# Substitutions at the interface of a nanobody with ribosomal protein uS17

The target was bacterial uS17, an RNA-binding protein of the small ribosomal subunit. The site spanned several strands and their neighbouring loops, where basic side chains lay among small hydrophobic and polar ones.

Target sequence: MAEAIKRRKAKKTGVVTSDKMNKSVVVRVVRTVKHKVYKRYVRRSTTFMAHDETNQCRIGDTVEIIESRPLSARKRWRVYRVVRKAGGAAAQSSGGLSSTGTRSNLP

Starting nanobody (VHH, 117 residues): EVQLVESGGGLVQPGRSLTLSCAASGSISDIYVMGWYRQAPGKQRELVAAIHDGLAGYADSVKGRFTISRDNAKNSIYLQMNSLRPEDTALYYCARRDISNNGKEYWGQGTQVTVSS

Co-folded model of the target and the binder:
Amino acid sequence: MAEAIKRRKAKKTGVVTSDKMNKSVVVRVVRTVKHKVYKRYVRRSTTFMAHDETNQCRIGDTVEIIESRPLSARKRWRVYRVVRKAGGAAAQSSGGLSSTGTRSNLP
Amino acid sequence: EVQLVESGGGLVQPGRSLTLSCAASGSISDIYVMGWYRQAPGKQRELVAAIHDGLAGYADSVKGRFTISRDNAKNSIYLQMNSLRPEDTALYYCARRDISNNGKEYWGQGTQVTVSS
Repeated sequence: MAEAIKRRKAKKTGVVTSDKMNKSVVVRVVRTVKHKVYKRYVRRSTTFMAHDETNQCRIGDTVEIIESRPLSARKRWRVYRVVRKAGGAAAQSSGGLSSTGTRSNLP
Repeated sequence: EVQLVESGGGLVQPGRSLTLSCAASGSISDIYVMGWYRQAPGKQRELVAAIHDGLAGYADSVKGRFTISRDNAKNSIYLQMNSLRPEDTALYYCARRDISNNGKEYWGQGTQVTVSS
């Protein structure tokens, strides 16, 4: 039955925590879950190994990973897109780090 | 409201060692990556080293010479820089990226390291 190959593939968003392997990265995905005992929200995290075909991911990058056919015994995810680059925070943060704040001229 | 304060930069001769420190304050976040980035004049900012949960990553240019470590009790990270070279001259930034807070980044003001030949 071919219907199973039409199933939606899971996507997860996380931060690259290791880029030591060629074309492979480790991505840490954080979820918020309600703690049954304390009735409060707590954070849980899981790591996934994902294929990075272009070696573009670096530790600290935010990436989206998607389920893939097994590429190896442990690699069943691939990098879908890079959501945000670490170290290039200038594209995200306002202006330079010089302290003046002169752009806004904040007193 | 995380604040990062670097220290330990300075002028050193080639081949010498230097230790940078970065103290974080105002943070109670439990899941993050911390690291060091550097920017030399006229160049793009580049990763030097980062650490998460005891696992470190390094730029190829510093492997074997630099070591990043973390002291959870002091909420601090350190960069031990050995065998310094003139090309290590740069403004070194401490940075933190929260994994759970939409990857929000925090940056220090930077500490200058100058290796004079």

All structures and all effects on binding were computed by prediction, and none was measured. Numbering is sequential along each chain and follows no antibody scheme. Residues belong to the binder unless marked as the target's. Each mutant was built on and compared with the current lead, initially the starting design.

## CDR2 and the end of CDR3

With H to P at position 52 and D to Y at position 53 in CDR2, plus E to W at position 105 in CDR3, the predicted strength of binding shrank. H52 had rested on target T17 and hydrogen-bonded to target R28, which also formed a salt bridge with D53. E105 had only grazed target K85, A86 and G87. The mutant could not be placed reliably, so the loss of both partners of target R28 was only a plausible cause.

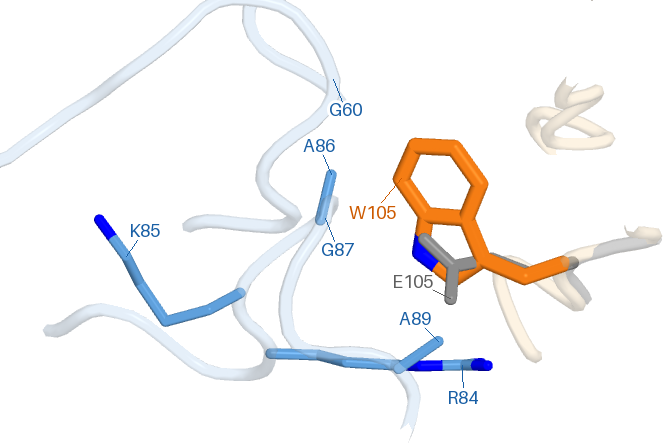
E to W at position 105, overlaid on the earlier pose near target R84 to G87, with the old side chain gray, the new one orange and target residues blue. Only one of the repeated predictions is pictured each time, with dashes for its possible hydrogen bonds; the text counts only contacts that most of the models share.

In predicted binding, the mutant with K to Y at position 104 was essentially unchanged. This CDR3 lysine had brushed target R84, whereas the tyrosine lay against target N105 in a shifted pose. The new contact brought no evident benefit, and the substitution was not kept.

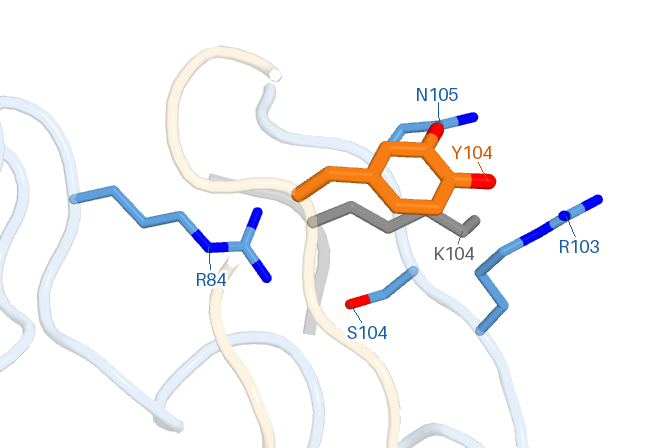
K to Y at position 104, near target R84, R103, S104 and N105.

A to D at position 59 and I to L at position 99 were examined together, and modelled binding was largely unaffected. In CDR2, D59 turned a marginal contact with target R58 into a salt bridge. In CDR3, L99 covered target V15, R28 and V30 as isoleucine had, suggesting that this patch accepted a similar aliphatic side chain. I31 also gained contact with target R43. Neither substitution was retained.

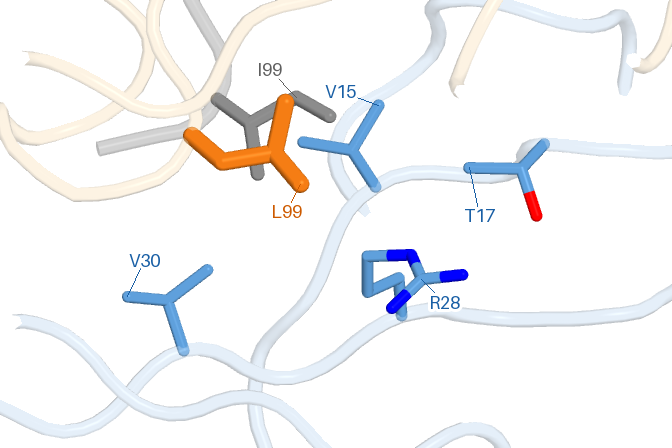
I to L at position 99, near target V15, T17, R28 and V30.

## The CDR loops over the target's strands

Put simply, G to R at position 57, I to M at position 99 and N to G at position 102 were predicted to make the binder stick less tightly. G57 had sat at the edge of target I59, I99 had covered the valine patch, and N102 had made a backbone hydrogen bond with target R84. No dependable pose emerged. An extra arginine facing a basic surface, or a loop loosened by glycine, may have contributed.

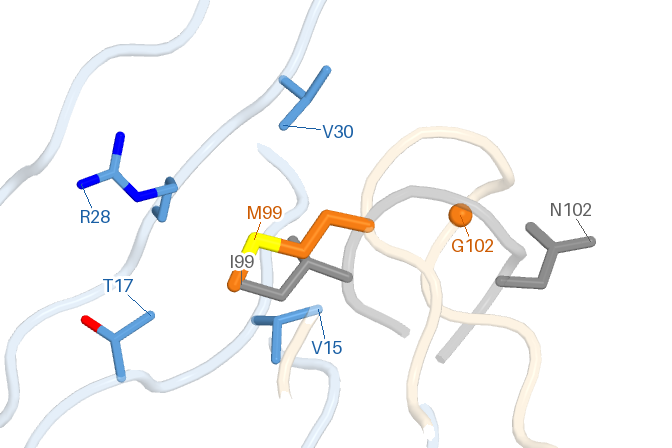
I to M at position 99 and N to G at position 102, with target V15, T17, R28 and V30.

The binder bearing D to Y at position 53 and R to Q at position 97 underperformed the current lead in the prediction. R97 in CDR3 had hydrogen-bonded to target T62 and the backbone of target G60, and lain against target G60 and A86. Glutamine removed a positive charge near target R84 but may have been too short to keep those bonds, while tyrosine could not replace the salt bridge of D53. The mutant's own contacts remained uncertain.

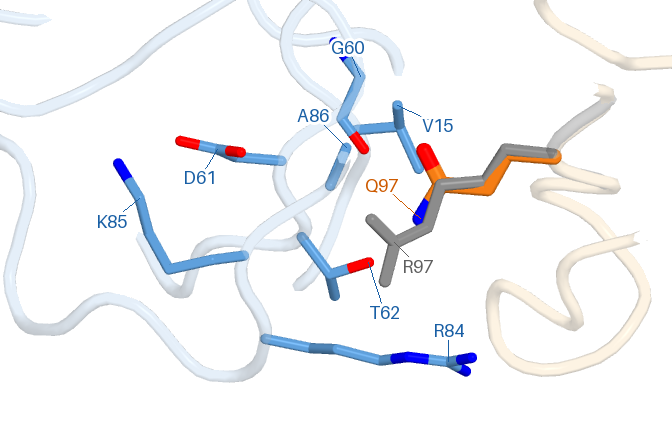
R to Q at position 97, overlaid on the earlier pose near target G60, T62, R84 and A86.

The mutant combining D to Q at position 53, R to W at position 97 and I to F at position 99 was a weaker predicted binder than the current lead. It lacked the charge that had paired with target R28 and the arginine that had reached target G60 and T62. Two aromatic rings might also have crowded CDR3, although no trustworthy pose was available to show this.

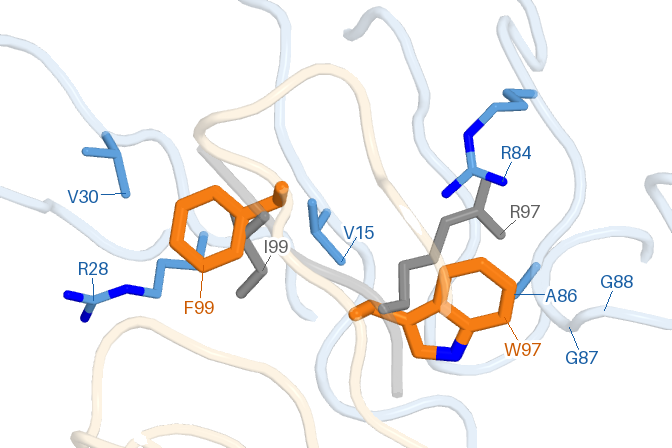
R to W at position 97 and I to F at position 99, near target V15, V30, R84 and A86.

For D to E at position 30, H to N at position 52 and I to L at position 99, computed binding strength fell. D30 in CDR1 had only skimmed target R43, and leucine had been tolerated at position 99 in another combination. Suspicion therefore fell on the loss of the H52 ring from target T17 and R28, but that substitution was not isolated and the pose was unresolved.

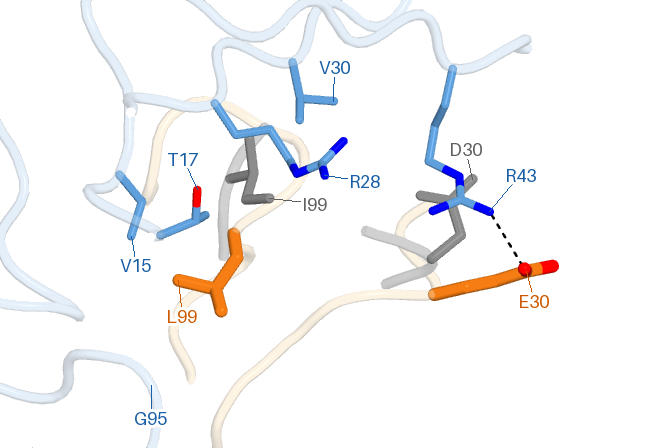
I to L at position 99 and D to E at position 30, near target V15, R28, V30 and R43.

Predicted binding was impaired by I to E at position 99, S to G at position 100 and N to K at position 102, made together. I99 and S100 had both leaned on target V30, with S100 also meeting target R43, and N102 had bonded to target R84. The complex could not be modelled with confidence. A carboxylate on the valine patch would probably be costly to desolvate, though the other substitutions could have shared the blame.

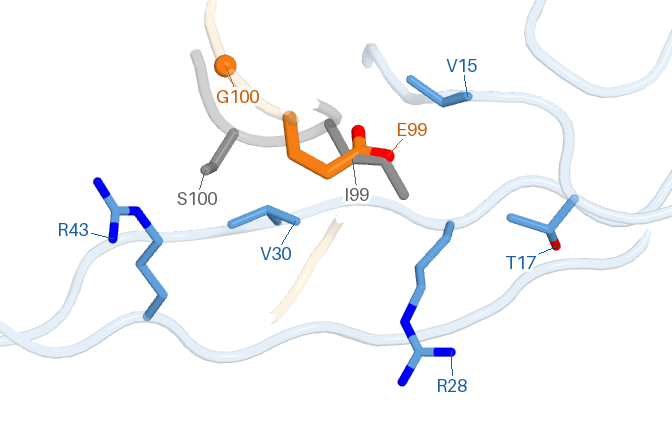
I to E at position 99 and S to G at position 100, overlaid on the earlier pose near target V15, R28, V30 and R43.

When D to I at position 53 and R to Y at position 97 were examined, modelled binding was diminished. The side chains that had bonded to target R28, G60 and T62 were gone, and no reliable pose was found. This again suggested a preference for the original polar contacts, without separating the two positions.

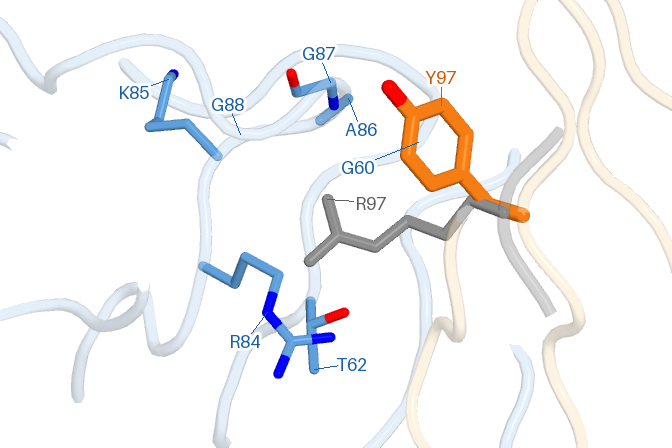
R to Y at position 97, near target G60, T62, R84 and A86.

## CDR1 and CDR3 around target R28 and R43

S to D at position 100 was predicted to leave the binder sticking about as before. Aspartate kept the serine's contacts with target V30 and R43 and added a salt bridge to that arginine. The ion pair may have repaid little more than the cost of shedding water, and the substitution was set aside.

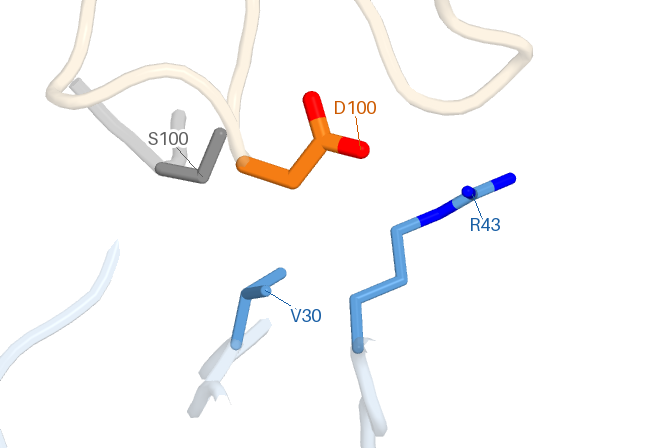
S to D at position 100, near target V30 and R43.

The binder bearing D to W at position 30 outperformed the current lead in predicted binding. Aspartate had hardly reached target R43, whereas tryptophan lay against target R28. The pose shifted, bringing N101 onto target T13. An indole offers a broad face to an arginine side chain, which may explain the gain. This mutant became the current lead.

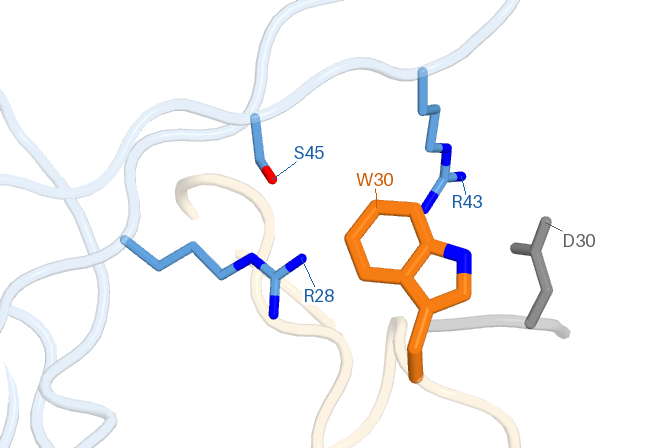
D to W at position 30, with the old binder overlaid on the new pose near target R28, R43 and S45.

The mutant with I to D at position 31 was a weaker binder than the current lead in the model. Isoleucine had covered target V30 and R43, while aspartate formed a salt bridge with target R28 and a hydrogen bond with target S45. As the pose moved, V33 met target I59 and E105 paired with target R84. However, W30 and D53 lost their interactions with target R28, and I99 left target V30. D31 seemed to compete for an arginine that was already engaged, and it was not kept.

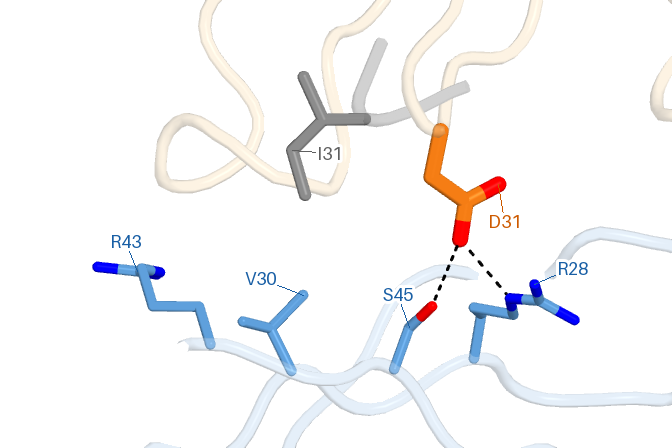
I to D at position 31, near target R28, V30, R43 and S45.

## CDR2 and CDR3 along target T13 to K20

With G to Y at position 57 and Y to S at position 106, the predicted strength of binding persisted. Y57 hydrogen-bonded to target S18 and the backbone of target T17, and rested against target S18, K20 and I59. Position 106 made no steady contact in either form. In the altered pose V33 reached target I59 and N102 bonded to target T62, but N101 left target T13 and G103 lost its backbone bond with target R84. Gains and losses apparently cancelled, and the current lead stood.

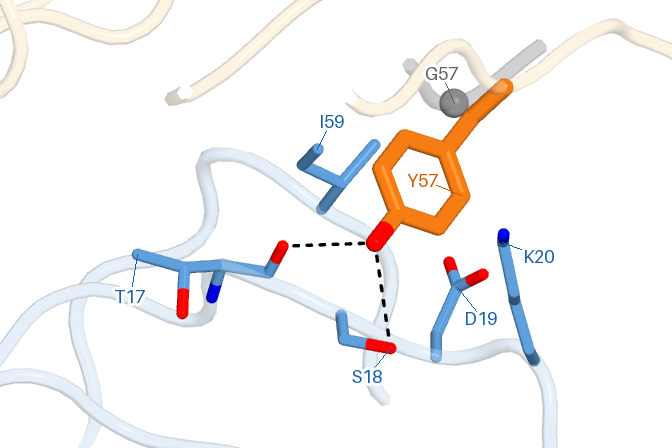
G to Y at position 57, near target T17, S18, K20 and I59.

The mutant with L to N at position 55 and N to V at position 101 was improved in computed binding. Position 55 stayed peripheral, with asparagine lightly touching target S18 and K20 as well as target T17 and I59. V101 kept the contact with target T13, whose methyl group may suit a small hydrophobic partner. The pose shifted, so that V33 gained target I59 while W30 and D53 gave up their interactions with target R28. These contacts did not clearly explain the gain. Both substitutions were carried forward.

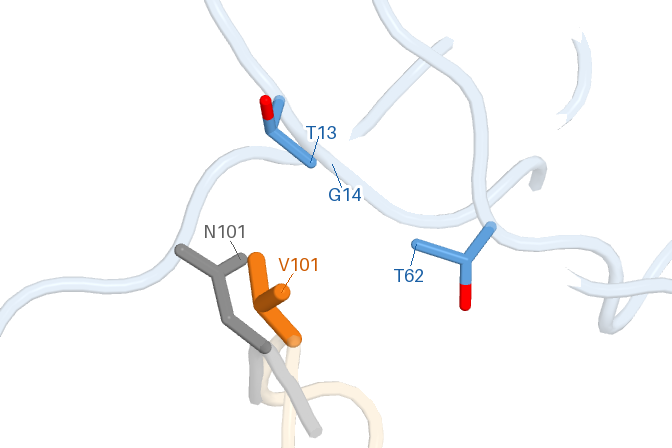
N to V at position 101, near target T13, G14 and T62.

## CDR1 and CDR3 facing target V30 and R43

W to D at position 30 was examined with S to D at position 100, and predicted binding was diminished. In the current lead, W30 had come to lie on target R43 and S45, whereas D30 found no stable partner. D100 settled on target V30, which serine had only grazed, but the pose moved, H52 left target R28, and D98 lost a salt bridge with target R43. The pair was not adopted.

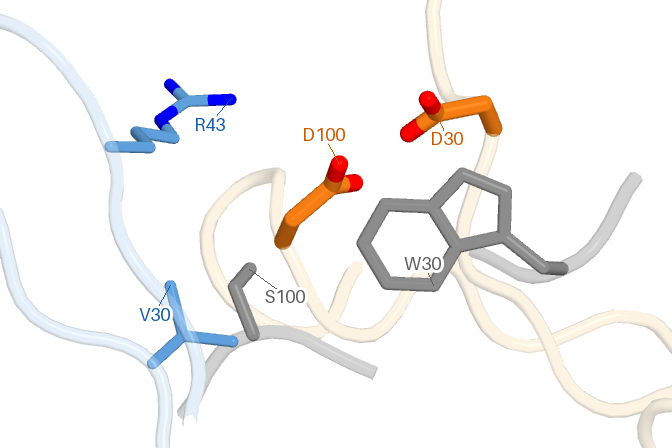
S to D at position 100 and W to D at position 30, with the old binder overlaid on the new pose near target V30 and R43.

On its own, W to D at position 30 made the binder stick less tightly in the model. The contacts with target R43 and S45 disappeared and nothing replaced them, supporting the inference that the indole supplied useful packing. The current lead was retained.

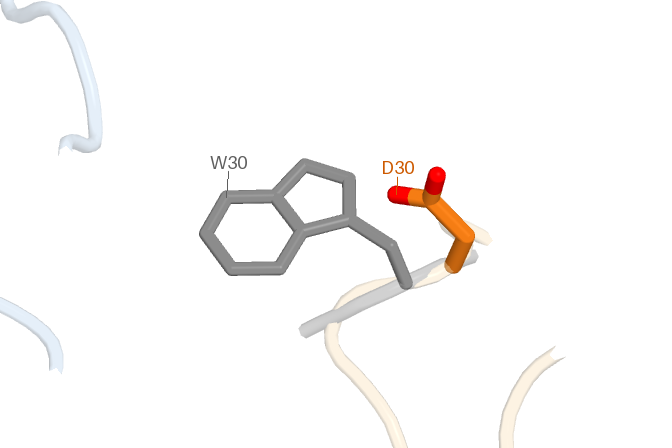
W to D at position 30, with the old binder overlaid on the new pose and no target residue near enough to draw.

The binder bearing W to D at position 30, I to E at position 31 and S to D at position 100 was predicted to outperform the current lead. I31 had by then only brushed target R43, whereas E31 engaged it through both a salt bridge and a backbone hydrogen bond. D30 lay at the fringe of target R28, and D100 rested on target V30. In the new pose, framework R45 bonded to the backbone of target G87, and V101 extended onto target G14 and T62. V33, H52 and I99 lost contact with target G60, R28 and V15, respectively.

Because the other two substitutions had been unfavourable as a pair, E31 made the difference in this background. Unlike the shorter aspartate tried in an earlier lead, it paired with target R43, perhaps owing to its reach. All three substitutions entered the current lead.

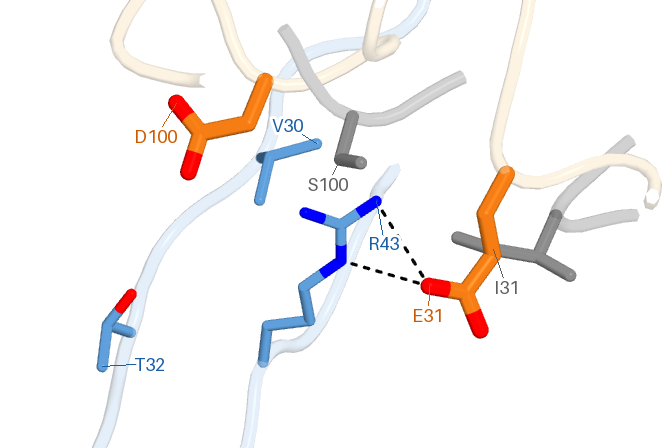
S to D at position 100 and I to E at position 31, near target V30, T32 and R43.

## The surface around target I59

The mutant with N to P at position 55 and G to L at position 57 was a far weaker predicted binder than the current lead. N55 had by then settled on target S18 and hydrogen-bonded to target K20, which proline, lacking a polar side chain, merely grazed. L57 pressed on target D19 and I59, where glycine had made little contact. The binder shifted and D53 regained target R28, but the framework lost the R45 bond to target G87 and the hold of L47 and D60 on target R58. The reshaped CDR2 may have levered the framework away, and the mutant was dropped.

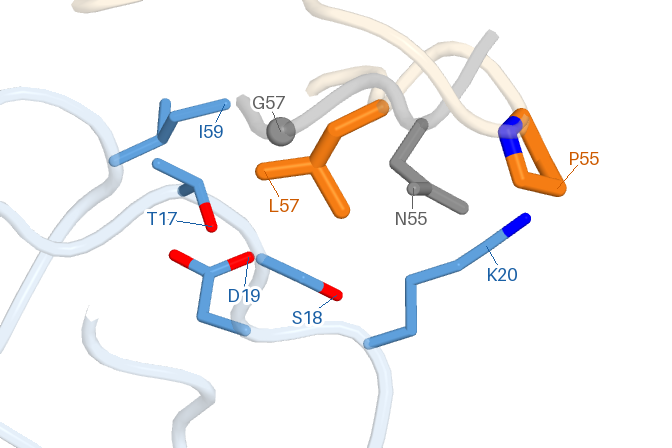
G to L at position 57 and N to P at position 55, near target S18, D19, K20 and I59.

With A to Y at position 50 and D to N at position 98, the predicted strength of binding shrank sharply. A50 had fitted against target I59, probably leaving little room for a ring, and neutral asparagine could not reproduce the salt bridge of D98 with target R43. No credible pose was obtained, and the two effects could not be separated. Neither substitution was kept.

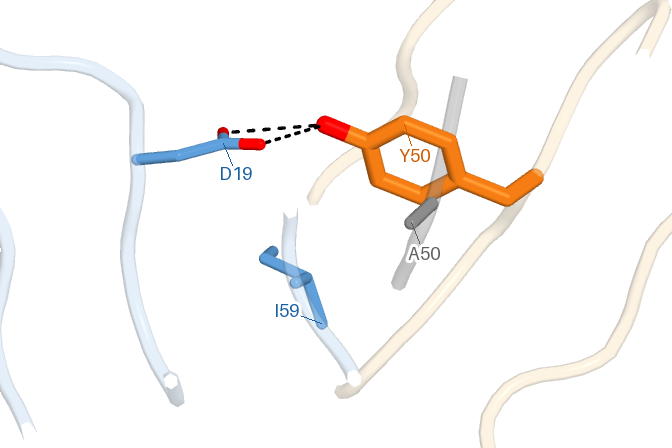
A to Y at position 50, near target D19 and I59.

## The whole interface

The best design carried I to E at position 31, L to N at position 55, S to D at position 100 and N to V at position 101, with position 30 back at aspartate. Its predicted binding was far better than that of the starting design, and its interface was modelled with confidence.

Final sequence: EVQLVESGGGLVQPGRSLTLSCAASGSISDEYVMGWYRQAPGKQRELVAAIHDGNAGYADSVKGRFTISRDNAKNSIYLQMNSLRPEDTALYYCARRDIDVNGKEYWGQGTQVTVSS

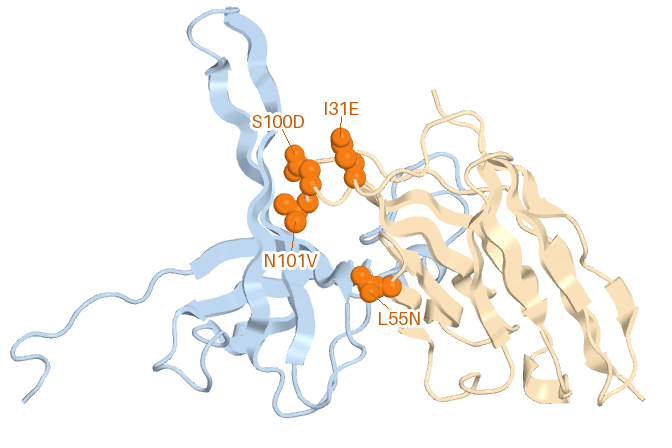
The final complex, with the target pale blue, the binder pale orange and side chains that differ from the start as orange spheres.

The predictions favoured acidic side chains placed to meet the target's arginines: E31 and D98 at target R43, D60 at target R58, and E105 at target R84. They also favoured compact aliphatic residues, with A50 on target I59, I99 on target R28 and V30, and V101 on target T13, G14 and T62. Among polar residues, H52 rested on target T17, N55 bonded to target K20, and R97 bonded to target G60 and T62. The framework contributed L47 on target R58, and Y37, R45 and W107 around target G87.

An added salt bridge was not enough in itself, and tryptophan was preferred to aspartate at position 30 while position 31 held isoleucine. The predictions argued against aspartate at position 31. On evidence from combined substitutions only, they also argued against replacing H52, R97 or D98, adding bulk at position 50, placing a charge at position 99, or pairing proline at position 55 with leucine at position 57.